Designing a minibinder against a Streptomyces peptidase inhibitor

The target is a family I36 peptidase inhibitor from Streptomyces, or possibly one domain of it.

Target sequence: MQMRRTAGLMATSATLALFATLGSTTGASAAIYPSADGCVPGDVCLYLNATSSPSFSRSVNWSGTYWSEKIVNNGTAQAGYDHIRFTAEKYSPLAGGVVKYKGCLHYATSDGSGGQYKVDLPSTNSYGFSVKSLTWGPECGSGEKPLQYA

Starting binder: QDSQFEEELRAFMETMKAMAPTLKGLQAQLKQQEQQERQSQQQSQSQQSGRQRRRNRKTIKQIQRDIRVLQRKMRKDREDFLQALLKNLQRQQ

Co-folded model of the target and the binder:
């Protein structure tokens, strides 16, 4: 898999969105991912406001700087390429500087199996998280938490 | 007490560094989407073109909402810092 998230994954995401639209007649709640918080199937999503729709999404690896209050992994199940590892930063007055974070998230499933697929990145008036990278990869290891110090 | 103000200044600067690239990216997305809308308006009057233009306007509105959310957070951060500055100046008197 050359880029991990190919154009075929984009087509898969469009197909899932179509099924969600069509599912309004029968079993609609059973046909959609439960609690993906508006994150389109196939994507990992970032949120300017944790209670709103996502404002940024990717189906491939990404690095940059994006202020975010939540991350949701709604990636497609694909062994070796369906967990998201992220890096982030937040200023901490207690630490007297910027603290680096990382985490690993399972993809969302309809029954909630497999692991935590979302993480809150709580902000205060003056302090928030900036996500710096999103990398698709294999299952989260036993020492990899949804949010931890880097 | 000067160390408390320096901490507030650093927190302000680091928070702005975290949010500014996000705002710049959203503004670039908005510009690109608005250019797409102008190009769509110059083309055909078909129903297909009409549906595409409606989708483009919905996307533009969403990006504008996201920009407003981020700008509100940045204003709040600036206001918090200005209050810290005023408090520090009053303490120095």
């Amino acid at each position: 898999m050359q880029m991990r998230r190919t154009a075929g994954l984009m087509a898969t995401s469009a197909t899932l969105a179509l099924f969600a639209t069509l599912g309004s007649t029968t079993g609609a709640s059973a046909a959609i991912y439960p609690s993906a918080d508006g994150c389109v199937p196939g994507d990992v999503c970032l949120y300017l406001n944790a209670t709103s729709s996502p404002s940024f999404s990717r189906s491939v690896n990404w690095s940059g700087t994006y202020w975010s209050e939540k991350i949701v992994n709604n990636g497609t199940a694909q062994a070796g390429y369906d967990h998201i590892r992220f890096t982030a930063e937040k200023y901490s007055p207690l630490a007297g500087g910027v603290v680096k974070y990382k985490g690993c998230l399972h993809y969302a499933t309809s029954d909630g199996s497999g692991g935590q697929y979302k993480v809150d990145l709580p902000s205060t008036n003056s302090y928030g998280f900036s996500v710096k990278s999103l990398t698709w990869g294999p299952e989260c290891g036993s020492g990899e938490k949804p949010l931890q110090y880097a | 007490q000067d160390s408390q103000f320096e901490e507030e200044l650093r927190a302000f600067m680091e928070t702005m560094k975290a949010m500014a690239p996000t705002l710049k990216g959203l503004q670039a997305q908005l510009k690109q989407q608005e250019q797409q809308e102008r190009q769509s308006q110059q083309q055909s009057q078909s129903q297909q073109s009409g549906r595409q233009r409606r989708r483009n306007r919905k996307t533009i509105k969403q990006i504008q909402r996201d920009i407003r959310v981020l700008q509100r957070k940045m204003r709040k951060d600036r206001e918090d810092f200005l209050q810290a500055l005023l408090k520090n100046l009053q303490r120095q008197q």

All structures and outcomes here are model predictions, so experiments might show something different.

Is the R10L and K73D mutant predicted to be a better binder than the starting design, our first incumbent?

Result: No, it is predicted to be a large step backward. In the incumbent, Arg10 on the first helix rests against target Tyr91, while Lys73 on the second lies against target Trp67 and forms a salt bridge with target Glu69. The mutant cannot be placed reliably. Aspartate may repel Glu69, but either mutation could be responsible.

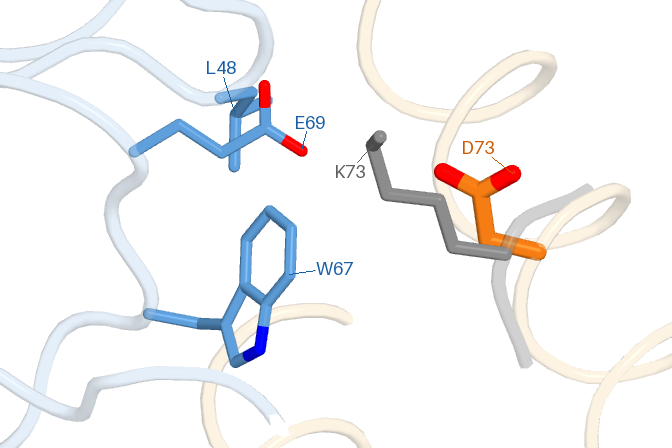
K73D near target Leu48, Trp67 and Glu69, overlaid on the earlier pose, with the old side chain gray, the new one orange and target residues blue. Only one of the repeated predictions is pictured each time, with dashes for its possible hydrogen bonds; a bond that most other predictions lack is treated as absent in the text.

Is weaker binding expected from A20R with Q52L?

Result: No, comparable binding is expected, and the incumbent stays. Neither position 20 on the first helix nor 52 on the second touches the target consistently, before or after. Elsewhere, binder Val69 meets target Leu48, and binder Glu7 leaves target Pro93.

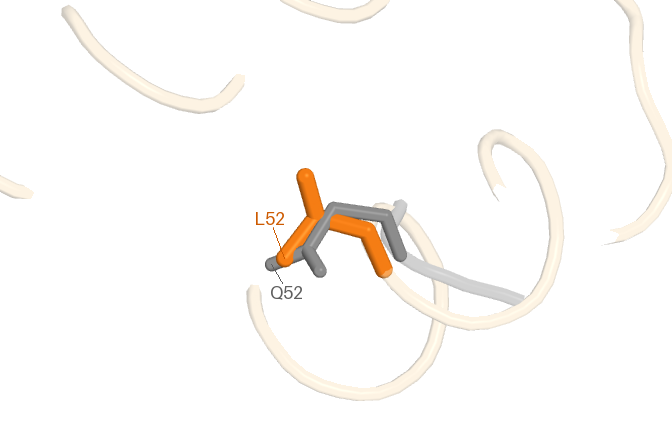
Q52L, with the old binder overlaid on the new pose and no target residue near enough to draw.

Do A11N and M19D together hurt predicted binding?

Result: Yes, predicted binding suffers badly. On the incumbent's first helix, Ala11 nestles against target Tyr91 and Tyr127, and Met19 against target Trp67. The mutant has no dependable bound structure. Polar side chains probably suit these aromatic surfaces poorly, though the two effects cannot be separated.

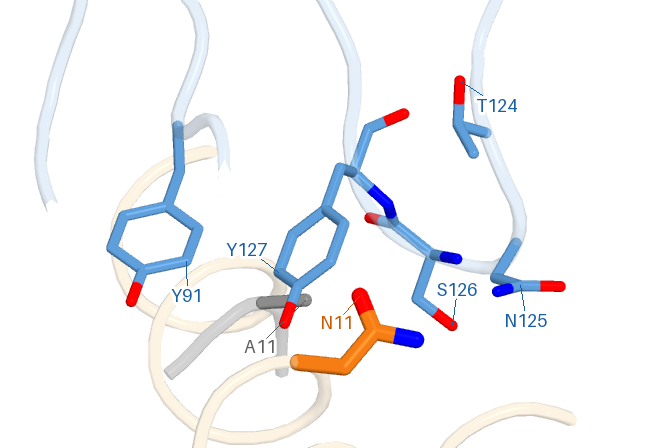
A11N with target Tyr91 and the stretch from Thr124 to Tyr127.

Is T22Y expected to increase affinity?

Result: No, a large decrease is expected. Thr22, on the binder's first helix, touches target Tyr66 and hydrogen bonds to the backbone of target Trp67. With tyrosine there, the binder's placement becomes uncertain. The ring is plausibly too bulky for a site so near the target's main chain.

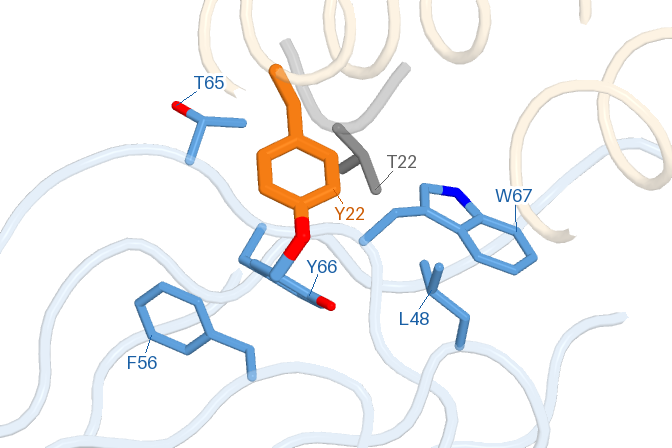
T22Y among target Leu48, Phe56, Thr65, Tyr66 and Trp67.

Does E14M with D80I give better predicted affinity than the incumbent has?

Result: No, computed affinity is poorer. Glu14 on the binder's first helix lies against target Tyr91 and Val98, while Asp80 on the second only grazes target Ser126. No trustworthy complex emerges for the mutant, so its contacts cannot explain the loss.

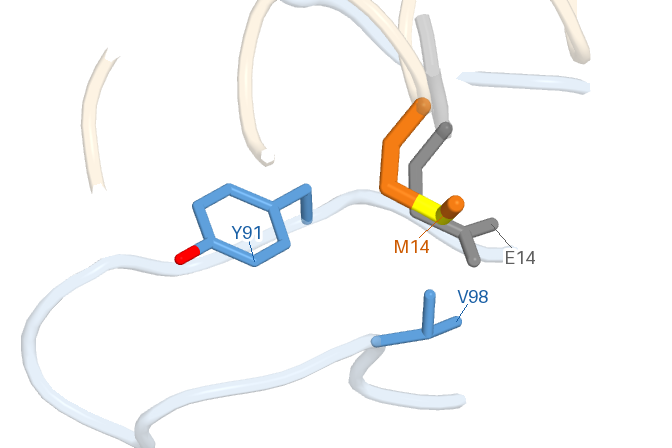
E14M beside target Tyr91 and Val98.

Should E7N be avoided?

Result: Not necessarily; it is predicted to be neutral, though it is not kept. Early in the binder's first helix, Glu7 touches target Tyr91 and Pro93, whereas asparagine reaches only Pro93. The charge and extra length appear dispensable here.

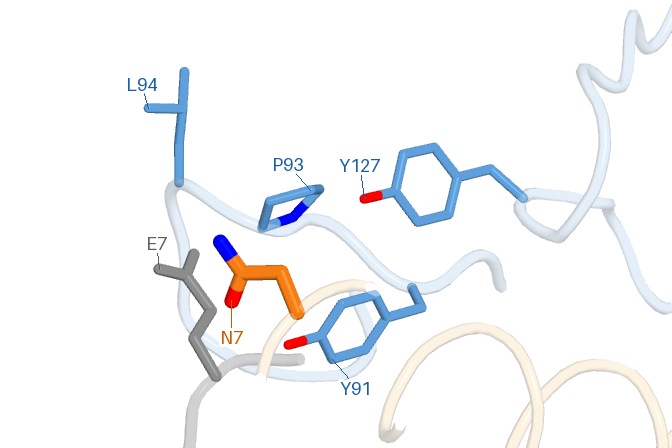
E7N with target Tyr91, Pro93, Leu94 and Tyr127.

Is M19F an improvement over the incumbent?

Result: No, modelled binding is on par, and Met19 stays. Phenylalanine leans on target Trp67 as methionine does, suggesting that either nonpolar group can cover that ring. Binder Lys73 adds a hydrogen bond to the backbone of target Leu48, while binder Glu7 loses touch with target Pro93.

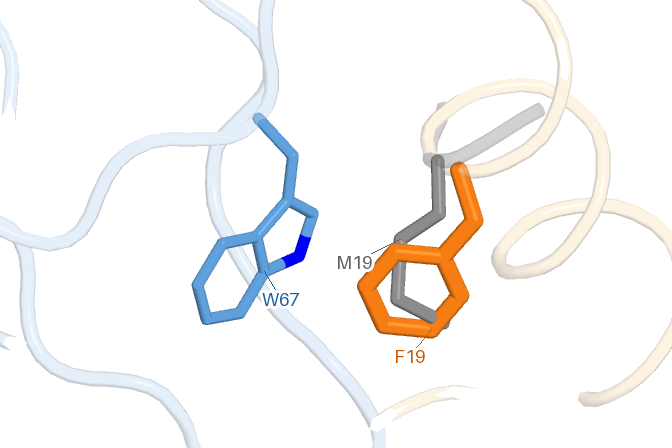
M19F beside target Trp67.

Is the E14F mutant expected to bind less well than the incumbent?

Result: No, better binding is predicted, and this mutant becomes the incumbent. Phenylalanine keeps glutamate's contacts with target Tyr91 and Val98 and adds target Glu89 and Lys90. Its broad ring likely covers these strands more fully, since even charged residues offer nonpolar carbon to pack against.

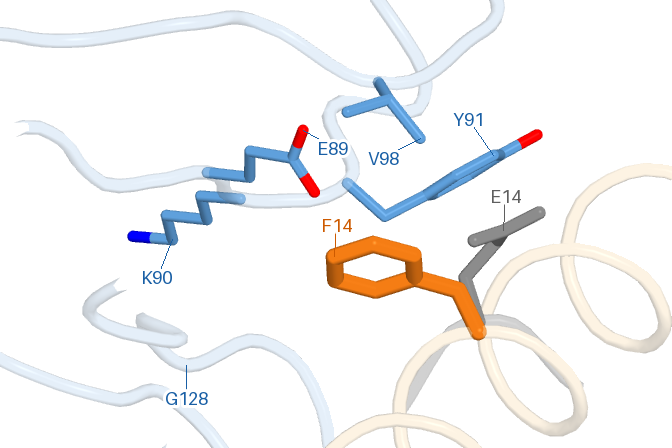
E14F with target Glu89, Lys90, Tyr91, Val98 and Gly128.

Does combining Q29K, Q52L and V69L hurt modelled binding?

Result: No, it is predicted to help, and all three are carried forward. None of the replaced residues holds a steady target contact. Now Lys29 on the first helix hydrogen bonds to the backbone of target Ser55, and Leu69 on the second reaches target Leu48, while binder Leu52 stays out of contact. The longer side chains at 29 and 69 are the likelier contributors, but neither is tested alone.

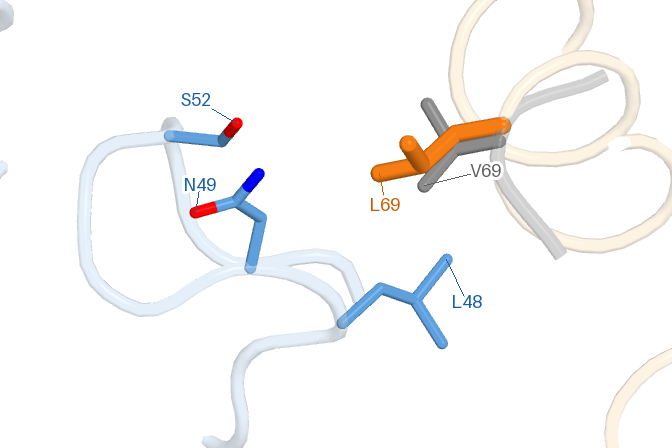
V69L near target Leu48, Asn49 and Ser52.

Is T22A with K73F expected to increase affinity?

Result: No, a steep decrease is expected. Alanine lacks the hydroxyl that binder Thr22 can offer the backbone of target Trp67, and phenylalanine cannot replace the salt bridge from binder Lys73 to target Glu69. The mutant finds no convincing way to sit on the target, and either loss could be the reason.

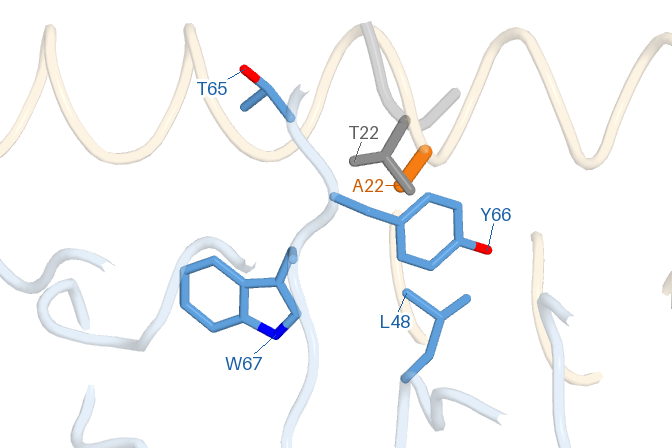
T22A with target Leu48, Thr65, Tyr66 and Trp67.

Does F14V with M19L give better computed affinity than the incumbent has?

Result: No, predicted affinity is far poorer. Binder Phe14 spans target Glu89, Lys90, Tyr91 and Val98, and binder Met19 covers target Trp67. Both replacements are nonpolar but shorter and branched, so they may lack the reach. The mutant's bound arrangement is too uncertain to confirm this.

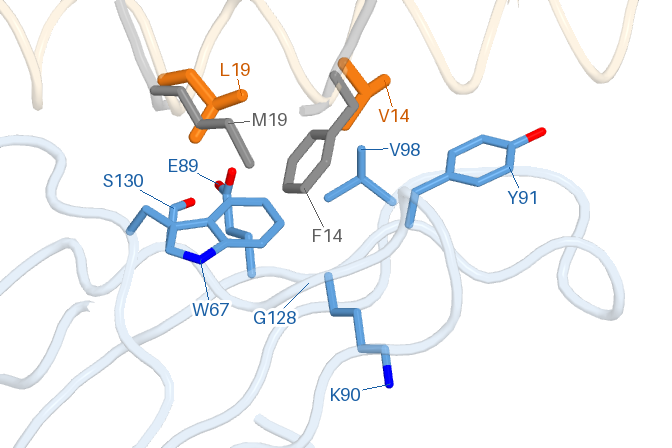
F14V and M19L with target residues including Trp67, Glu89, Lys90, Tyr91 and Val98.

Should R10M with Q62W be avoided?

Result: Yes, modelled binding drops sharply. In this incumbent, Arg10 both lies against target Tyr91 and hydrogen bonds to it, while Gln62 on the second helix just brushes target Ser53. The mutant has no clear placement. Losing arginine's polar tip could matter, as could crowding from tryptophan.

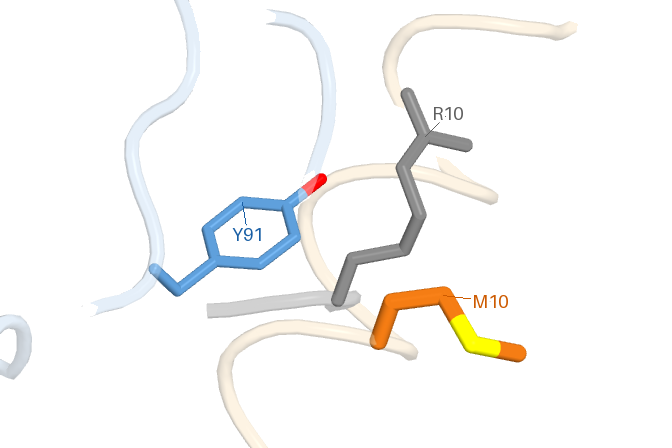
R10M beside target Tyr91.

Is D66L an improvement over the incumbent?

Result: No, it is a predicted step backward. At this position on the binder's second helix, aspartate and leucine both touch target Leu48 and Ser55, so the contacts do not explain the decline. The serine-rich surroundings may prefer a polar neighbor.

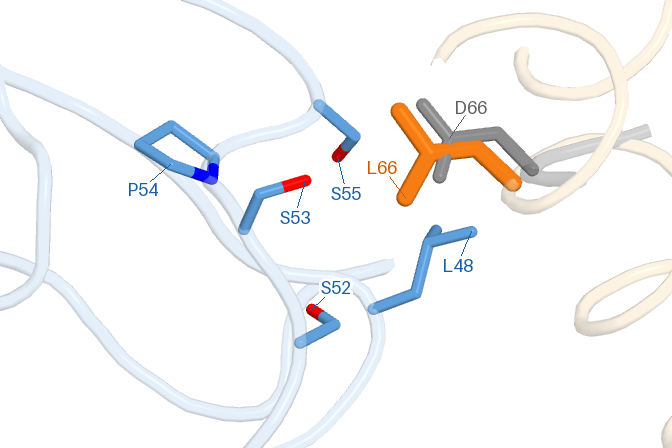
D66L near target Leu48 and Ser52 through Ser55, with the old binder overlaid on the new pose.

Is weaker binding expected from T22Q with D77N?

Result: Yes, weaker binding is predicted. Binder Gln22 keeps threonine's contacts and adds a hydrogen bond to target Tyr66. On the second helix, Asp77 only skims target Asn125 and Ser126, whereas Asn77 settles against Ser126. However, binder Pro21 loses contact with target Thr65. The longer glutamine may displace its neighbor, though neither mutation is isolated. An extra hydrogen bond does not guarantee a gain.

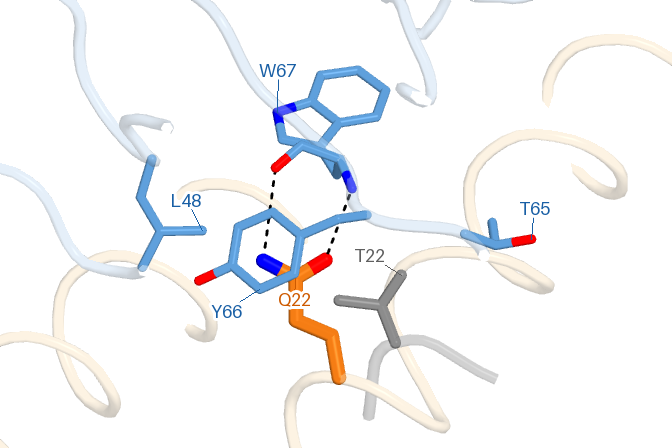
T22Q with target Leu48, Thr65, Tyr66 and Trp67.

Do P21I and D77L together hurt modelled binding?

Result: No, they are predicted to help greatly, and both are kept. Ile21 touches target Thr65 as proline does, while Leu77 gains a contact with target Tyr127. Binder Glu7 and Ala11 also reach target Gly96 and Pro93, respectively. Meanwhile, binder Thr15 loses its hydrogen bond to the backbone of target Ser126, and binder Asp66 leaves target Leu48. Leucine plausibly suits the tyrosine ring, and removing proline may steady the first helix, but the credit belongs to the pair.

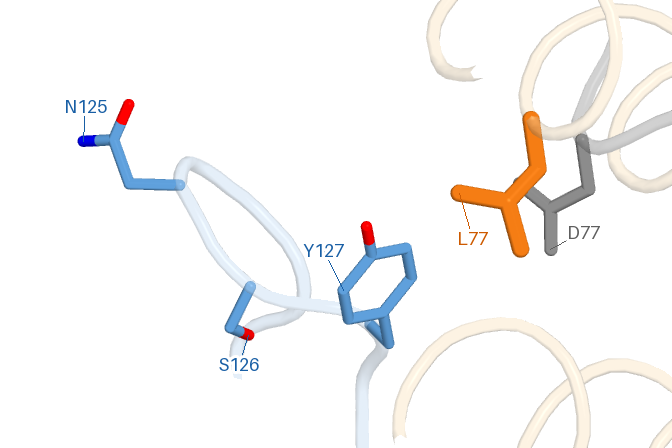
D77L beside target Asn125, Ser126 and Tyr127.

This mutant is the best design overall, predicted to bind far better than the start. It carries E14F, P21I, Q29K, Q52L, V69L and D77L, and its interface is modelled with confidence.

Final binder: QDSQFEEELRAFMFTMKAMAITLKGLQAKLKQQEQQERQSQQQSQSQQSGRLRRRNRKTIKQIQRDIRLLQRKMRKLREDFLQALLKNLQRQQ

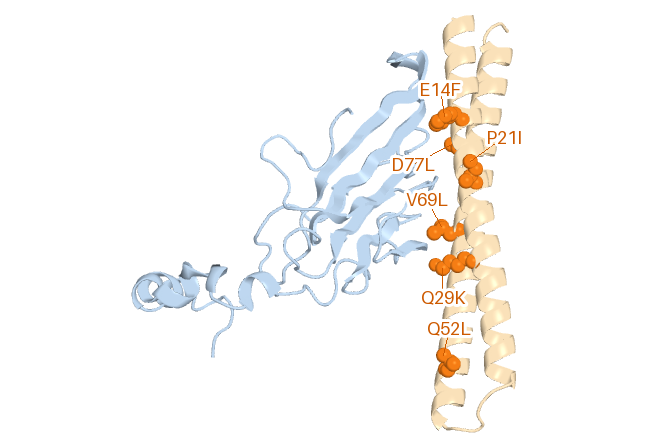
The final complex, with the target pale blue, the binder pale orange and side chains that differ from the start as orange spheres.

The predictions favor a binder that covers this target's exposed aromatic and nonpolar residues. On the first helix, that means phenylalanine at 14 over target Tyr91 and Val98, a small alanine at 11 against target Tyr91 and Tyr127, and methionine or phenylalanine at 19 on target Trp67. Binder Ile21, Leu69 and Leu77 meet target Thr65, Leu48 and Tyr127, respectively, although each is supported only in combination with other mutations.

They also favor keeping the binder's polar contacts: Thr22 at the backbone of target Trp67, Asp66 beside target Ser55 and, on the evidence of paired mutations, Arg10 at target Tyr91 and Lys73 at target Glu69. The clearest things to avoid are tyrosine at 22 and leucine at 66. Paired mutations also caution against polar residues at 11 and 19, smaller nonpolar replacements for Phe14, and removing the positive charge at 10 or 73.